Design review of a minibinder against a YdbS-like PH domain-containing protein

The target is a YdbS-like PH domain-containing protein from Actinomycetota.

Target sequence, possibly a single domain of the protein: MEHNRPLAQGAGTNVVVNVYPDRVELVSGWQGQNVVAVGLRQVVDATVRGVINATLIIETNDGRRMDVERMALPDARQVKEAIERQKKTAGLYE

Starting binder sequence: SAEERLRKALKLLDEVLEIVEKLEKGEATIEEIVEAFKKLIEARATITKEAKKNPDYLVNGVTLKTLAKREKNFAALVVEEVKKYLIANQ

The predicted pose of the binder on its target:
Amino acid sequence: MEHNRPLAQGAGTNVVVNVYPDRVELVSGWQGQNVVAVGLRQVVDATVRGVINATLIIETNDGRRMDVERMALPDARQVKEAIERQKKTAGLYE
Amino acid sequence: SAEERLRKALKLLDEVLEIVEKLEKGEATIEEIVEAFKKLIEARATITKEAKKNPDYLVNGVTLKTLAKREKNFAALVVEEVKKYLIANQ
């Protein structure tokens, strides 16, 4: 449904990160044909590395690590902040 | 319609991605490289134009503003891959 607006969105080279109240989606393929969704409960950490070409690193409780490369630093920070806010709102921090 | 023009532009970018995969394998032809740049130029023109009109319009969960940023980064990557390819095939 195209009417769902993410709370935050940032683009890397081949992937877009969408933050929703309950999950993070990684959308790849230019037509949005590939979607990987991670529930907020599964997200253990979200970190931003780099300045000019920032990398957002999302780590999950099942050992997955998903890197979103070549993001604008402000977008990467906004996405990280949104993830942290939603985890805090949902009481998912340990 | 704007939605049809955007869908075409995104399909063009998927076709460019296929050519990039060939470049990475050393299998692209000069004709394919030329086609990739033609497709990039056309897709950018469409996405940029529509993003100026409606930057928050969603296409498959992605705003046009974000698509424009993503395309700019992708075009830079394509240029880098073509440069590597041409150097390797001197």

All structures and binding outcomes here are computed predictions, and none is measured.

Step 1 applies Arg70→Pro + Phe74→Tyr to helix 3 of the starting binder, the current lead. Both original residues rest against target Trp30, and binder Arg70 also meets target Ala11 and Val16 and hydrogen-bonds to the Asn14 backbone. Predicted binding is greatly reduced, and the pair is dropped. The variant cannot be placed reliably on the target. Proline removes arginine's reach and may distort the helix, though the tyrosine could also contribute.

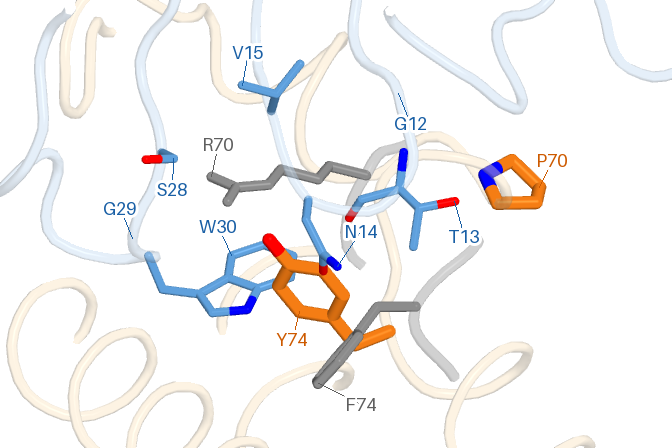
Binder Arg70→Pro + Phe74→Tyr laid onto the earlier pose near target Asn14 and Trp30, with old side chains gray, new ones orange and target residues blue. These views use one predicted model apiece and draw its polar contacts as dashes; the text follows the consensus of the predictions, so the two can differ.

Step 2 is Leu58→Thr, in a binder loop where leucine lies against target Arg5. The modelled association is strongly disfavored relative to the current lead. Threonine makes no lasting target contact, and the backbone hydrogen bond from binder Asp56 to Arg5 disappears. The longer, nonpolar leucine probably holds this loop against arginine's aliphatic stem.

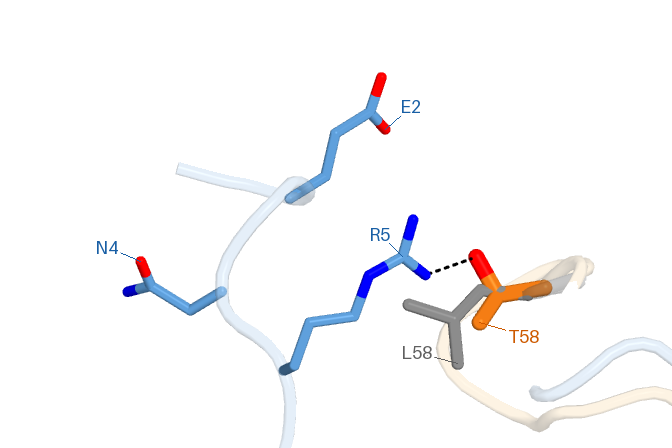
Binder Leu58→Thr with target Glu2, Asn4 and Arg5.

Step 3 combines Leu13→Asn + Val62→Ile. Binder Leu13, in helix 1, contacts target Trp30, while Val62, in the loop, contacts target Val16. The variant is expected to show a large loss in affinity. No dependable binding arrangement emerges. Asparagine may suit the tryptophan ring poorly, or isoleucine may crowd Val16, and the pair does not separate these possibilities.

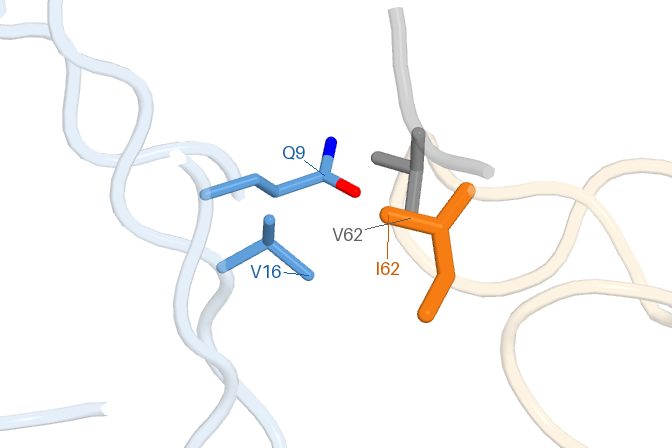
Binder Val62→Ile with target Gln9 and Val16.

Step 4 is Asp14→Tyr in helix 1. This binder aspartate touches target Trp30 and hydrogen-bonds to its backbone, as well as to target Gln31 and Gln33. The substitution produces much weaker predicted binding. The variant's position on the target is uncertain, plausibly because a bulky ring cannot reproduce the hydrogen bonds gathered around a compact carboxylate.

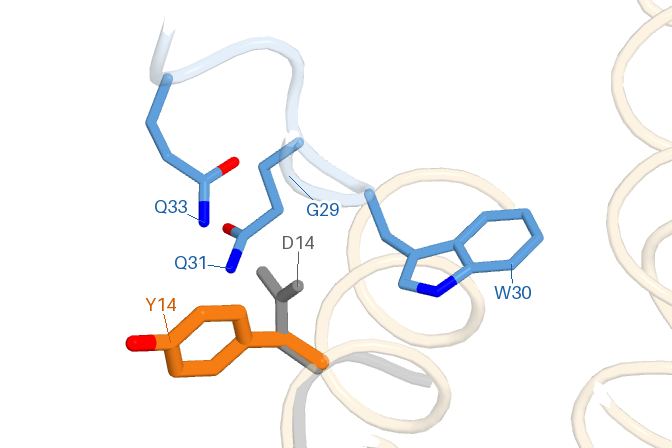
Binder Asp14→Tyr laid onto the earlier pose, with target Gly29, Trp30, Gln31 and Gln33.

Step 5 makes Leu13→Gln + Lys69→Arg. Binder Leu13 sits against target Trp30, and Lys69, in helix 3, forms a salt bridge with target Asp75. Neither the variant nor the current lead is predicted to bind appreciably better, so the lead stays. Glutamine still touches Trp30, and arginine keeps the salt bridge while also resting against Asp75. Position 13 thus appears to accept a polar side chain of sufficient length, at least in this pairing.

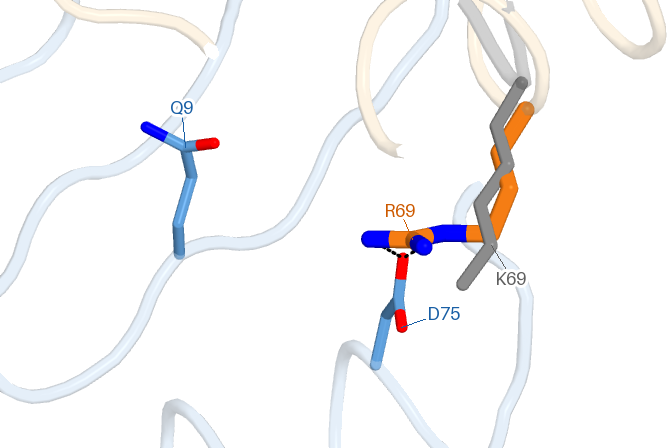
Binder Lys69→Arg with target Gln9 and Asp75.

Step 6 tries Lys11→Tyr + Glu71→Asp. Binder Lys11, in helix 1, only grazes target Gln31, while Glu71, in helix 3, lies against target Trp30. Computed binding falls sharply. The prediction settles on no clear complex. The shorter aspartate may fail to reach Trp30, or the tyrosine may be hard to accommodate.

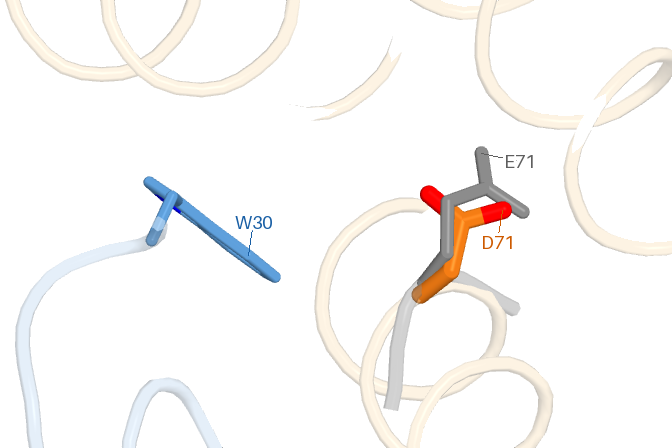
Binder Glu71→Asp with target Trp30.

Step 7 is Leu58→Phe + Leu67→Val, changing the binder's loop contact with target Arg5 and a helix 3 contact with target Trp30. Association is predicted to be disfavored relative to the current lead. Phenylalanine touches both Arg5 and target Pro6, while valine scarcely reaches Trp30. Thinner packing on the tryptophan could be a cost, but this step alone cannot assign the loss to either substitution.

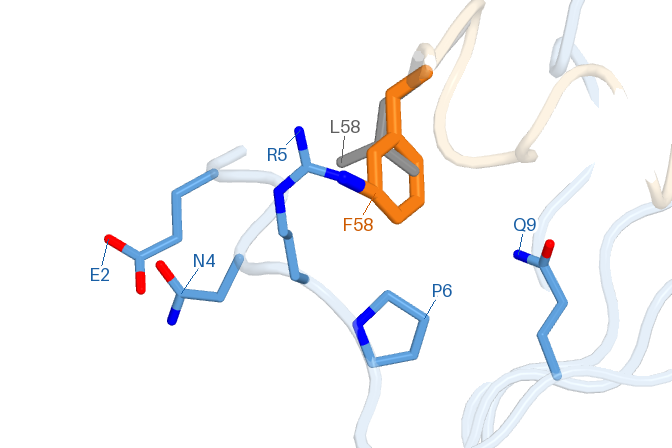
Binder Leu58→Phe with target Arg5, Pro6 and their neighbors.

Step 8 makes Lys11→Leu + Phe74→Met. Binder Lys11 brushes target Gln31, and Phe74 rests on target Trp30. The expected affinity is about equal to that of the current lead, which is retained. Leucine makes fuller contact with Gln31, and methionine stays against Trp30. A flexible nonpolar side chain seems able to stand in for the ring at position 74, although the two changes could offset each other.

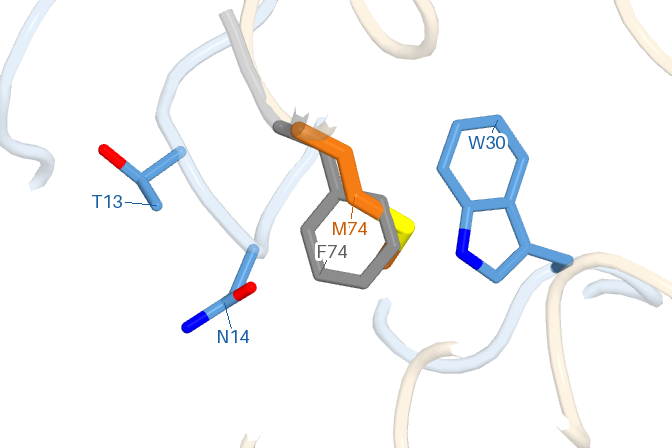
Binder Phe74→Met with target Thr13, Asn14 and Trp30.

Step 9 combines Lys11→Tyr + Lys69→Glu, replacing the binder lysine at the fringe of target Gln31 and the one paired with target Asp75. The result is far weaker modelled binding. Neither new residue keeps a consistent target contact. Glutamate would be expected to repel Asp75, but Lys11→Tyr also appears in the loss at step 6 and may share responsibility.

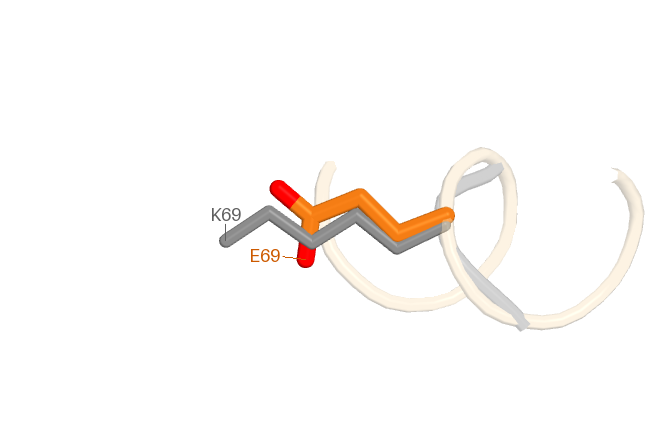
Binder Lys69→Glu, with the earlier binder laid onto the new pose and no target residue drawn.

Step 10 is Thr63→Ser, at a binder loop residue that hydrogen-bonds to target Gln9 through both backbone and side chain. The prediction favors neither design, and the current lead stays. Serine preserves those bonds, which suggests that threonine's methyl group adds little.

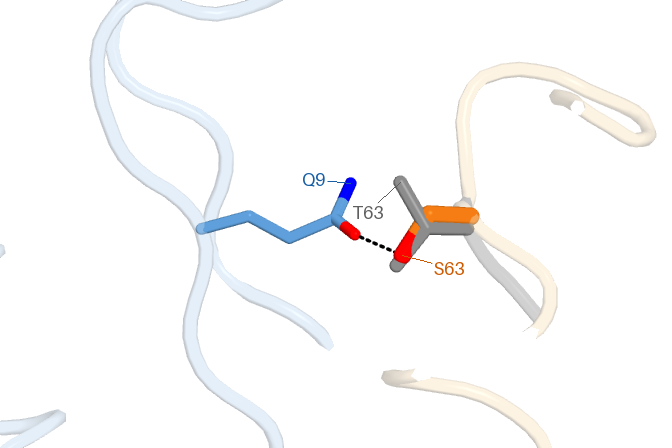
Binder Thr63→Ser with target Gln9.

Step 11 takes Leu58→Phe alone, again replacing the binder leucine beside target Arg5. Predicted binding is reduced. The ring contacts target Arg5 and Pro6 as in step 7, so this substitution is unfavorable even without Leu67→Val. The contacts do not explain the loss, though the results with threonine and phenylalanine together suggest a preference for leucine's size and shape.

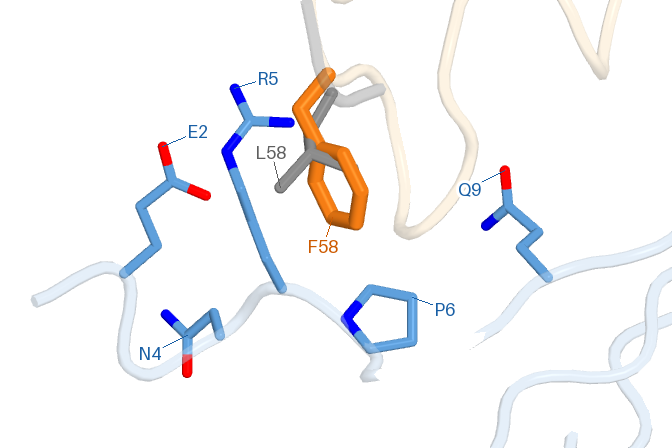
Binder Leu58→Phe with target Glu2, Asn4, Arg5, Pro6 and Gln9.

Step 12 is Leu17→Pro in helix 1, where the binder leucine only skims target Asn14. The modelled association is strongly favored, and the variant becomes the current lead. Proline has no persistent target contact itself. Elsewhere, binder Leu10 now meets target Gln31, binder Asn60 meets target Gly32, and binder Val62 meets target Val27. Proline lacks the backbone hydrogen that a regular helix uses and is usually disruptive there. Here the benefit looks indirect: a local change in the helix, or the removal of leucine's bulk, may let the binder settle closer.

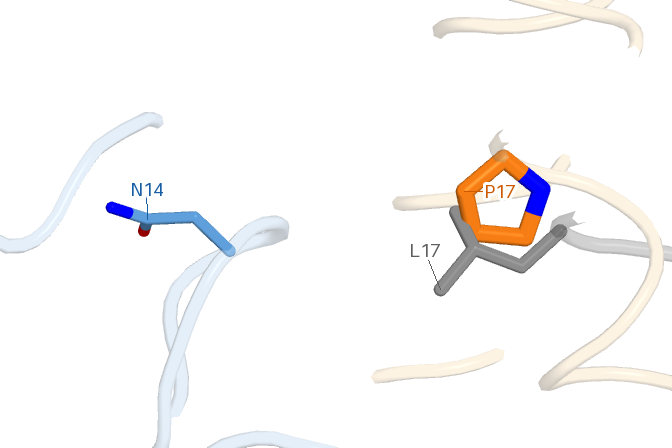
Binder Leu17→Pro with target Asn14.

Step 13 adds Thr63→Ser + Asn73→Gln to the Pro17 design. Binder Thr63 hydrogen-bonds to target Gln9. Binder Asn73, in helix 3, bonds to the backbone of target Arg70 in the starting design but now only brushes that residue and target Thr13. The variant shows a predicted gain in affinity and becomes the current lead, with both substitutions carried forward. Serine keeps the Gln9 bonds, and glutamine hydrogen-bonds to the backbones of target Ala11 and Arg70. Since Thr63→Ser alone is neutral in step 10, on the earlier lead, glutamine's longer reach is the likelier source of the gain.

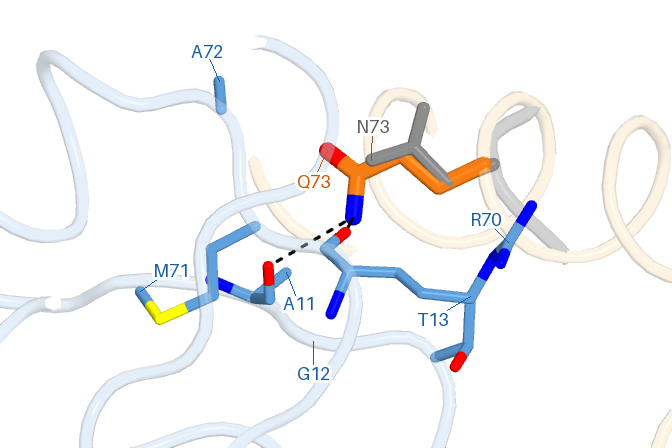
Binder Asn73→Gln with target Ala11, Thr13, Arg70 and their neighbors.

Step 14 tries Lys69→Ile + Arg70→Phe. Binder Lys69 pairs with target Asp75. Binder Arg70 lies against target Ala11 and Trp30 and, in this lead, hydrogen-bonds to the target backbone at Gly12, Thr13 and Asn14. The pair produces much weaker computed binding. No reliable placement is found, perhaps because these nonpolar side chains can supply neither the salt bridge nor the hydrogen bonds.

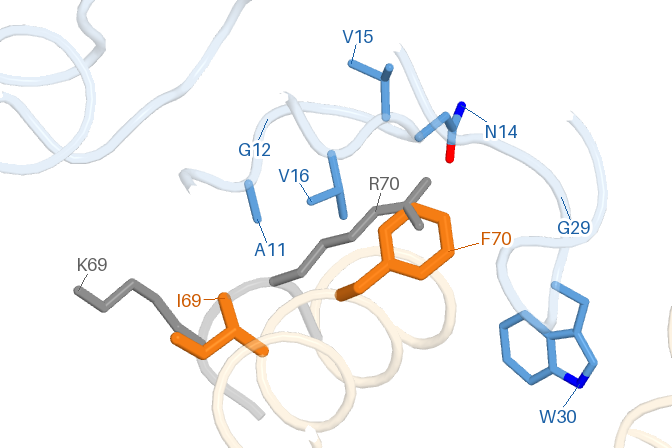
Binder Lys69→Ile + Arg70→Phe with target Ala11, Gly12, Asn14, Val16 and Trp30.

Step 15 is Asp14→Ser. The binder aspartate touches target Gly29 and Trp30 and hydrogen-bonds to the Trp30 backbone, Gln31 and Gln33. Of the two designs, the current lead is predicted to bind far better. Serine engages only Gln31. Binder Leu10 loses target Gln31, binder Val62 loses target Val27, and binder Arg70 trades a backbone bond at target Gly12 for one at Gly29. With both a larger and a smaller replacement disfavored, this site appears to need aspartate's particular shape and charge.

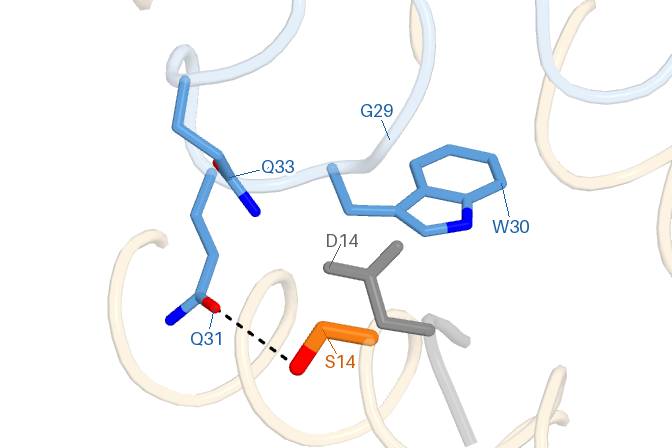
Binder Asp14→Ser with target Gly29, Trp30, Gln31 and Gln33.

Step 16 is Leu10→Ile in helix 1, where the binder leucine contacts target Trp30 and Gln31. Predicted binding is greatly reduced. Isoleucine touches the same residues, but the hydrogen bonds from binder Asp14 and Asn60 to the target backbone at Trp30 and Gln31 disappear. Asn60 shifts its packing from target Gly32 to Gln31, and binder Arg70 picks up target Val16. Branching nearer the backbone probably nudges this target loop out of hydrogen-bonding alignment.

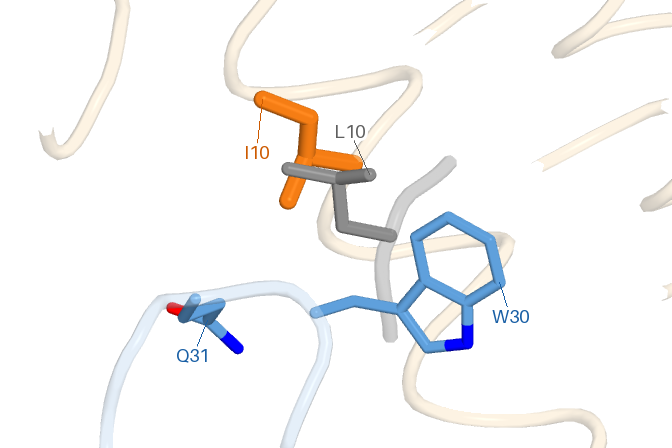
Binder Leu10→Ile with target Trp30 and Gln31.

Step 17 takes Lys69→Ile alone, replacing the binder's salt-bridge partner for target Asp75. The modelled association is strongly disfavored relative to the current lead. Isoleucine hardly reaches Asp75, and the contacts gained in step 12 are lost, although binder Asn60 now rests on target Gln31 and binder Arg70 bonds to the backbone of target Gly29. With arginine tolerated in step 5 and glutamate part of a large loss in step 9, positive charge seems to be what matters here.

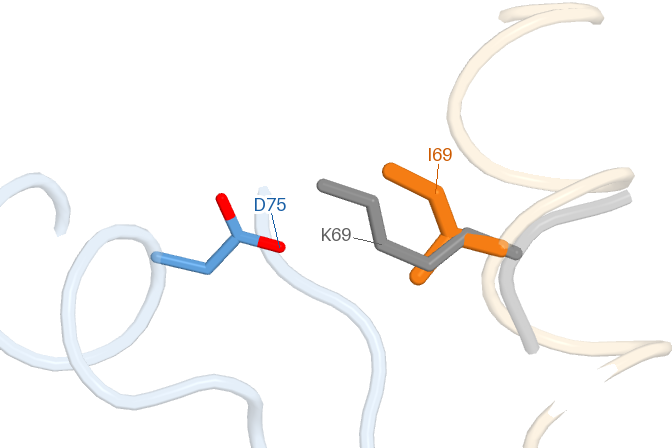
Binder Lys69→Ile with target Asp75.

The best design overall comes from step 13. It carries Leu17→Pro + Thr63→Ser + Asn73→Gln and is predicted to bind far better than the starting binder, with a confidently modelled interface.

Final binder sequence: SAEERLRKALKLLDEVPEIVEKLEKGEATIEEIVEAFKKLIEARATITKEAKKNPDYLVNGVSLKTLAKREKQFAALVVEEVKKYLIANQ

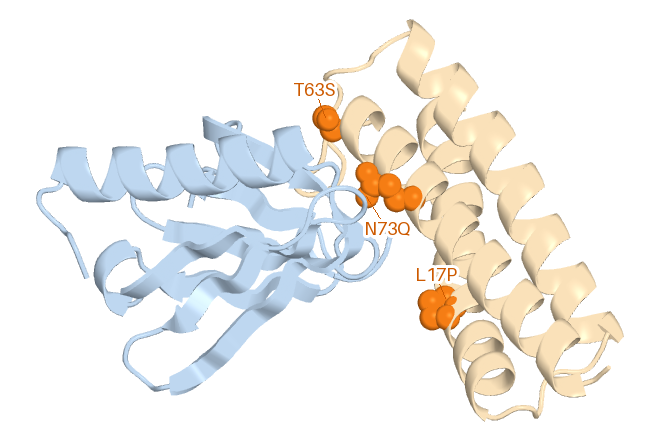
The whole final complex, with the target pale blue, the binder pale orange and the side chains that differ from the start as orange spheres.

The predictions favor a binder that surrounds target Trp30 with Leu10, Leu13, Leu67, Arg70, Glu71 and Phe74, while binder Asp14 hydrogen-bonds to the same target loop. On helix 3 they favor a positive side chain at position 69 for target Asp75, arginine at 70 for the target backbone from Gly12 to Asn14, and glutamine at 73 for the backbones of target Ala11 and Arg70. In the final model, binder Leu77 also touches target Thr13 and Arg70, and binder Glu80 forms a salt bridge with that arginine, though neither position is tested.

In the binder loop, the predictions favor leucine at 58 against target Arg5 and accept serine or threonine at 63 for target Gln9, which binder Gly61 and Thr66 also engage. Binder Asn60 bonds to the backbone of target Gln31, and binder Val62 covers target Val16 and Val27. In helix 1, proline at 17 is favored, apparently for how it seats the rest of the interface.

The paired substitutions suggest room for Leu11, Gln13, Arg69 and Met74 in the binder. The predictions argue against isoleucine at 10 or 69, tyrosine or serine at 14, and threonine or phenylalanine at 58. The other disfavored substitutions, including Lys11→Tyr and both replacements of binder Arg70, occur only in pairs, so their individual costs remain unresolved.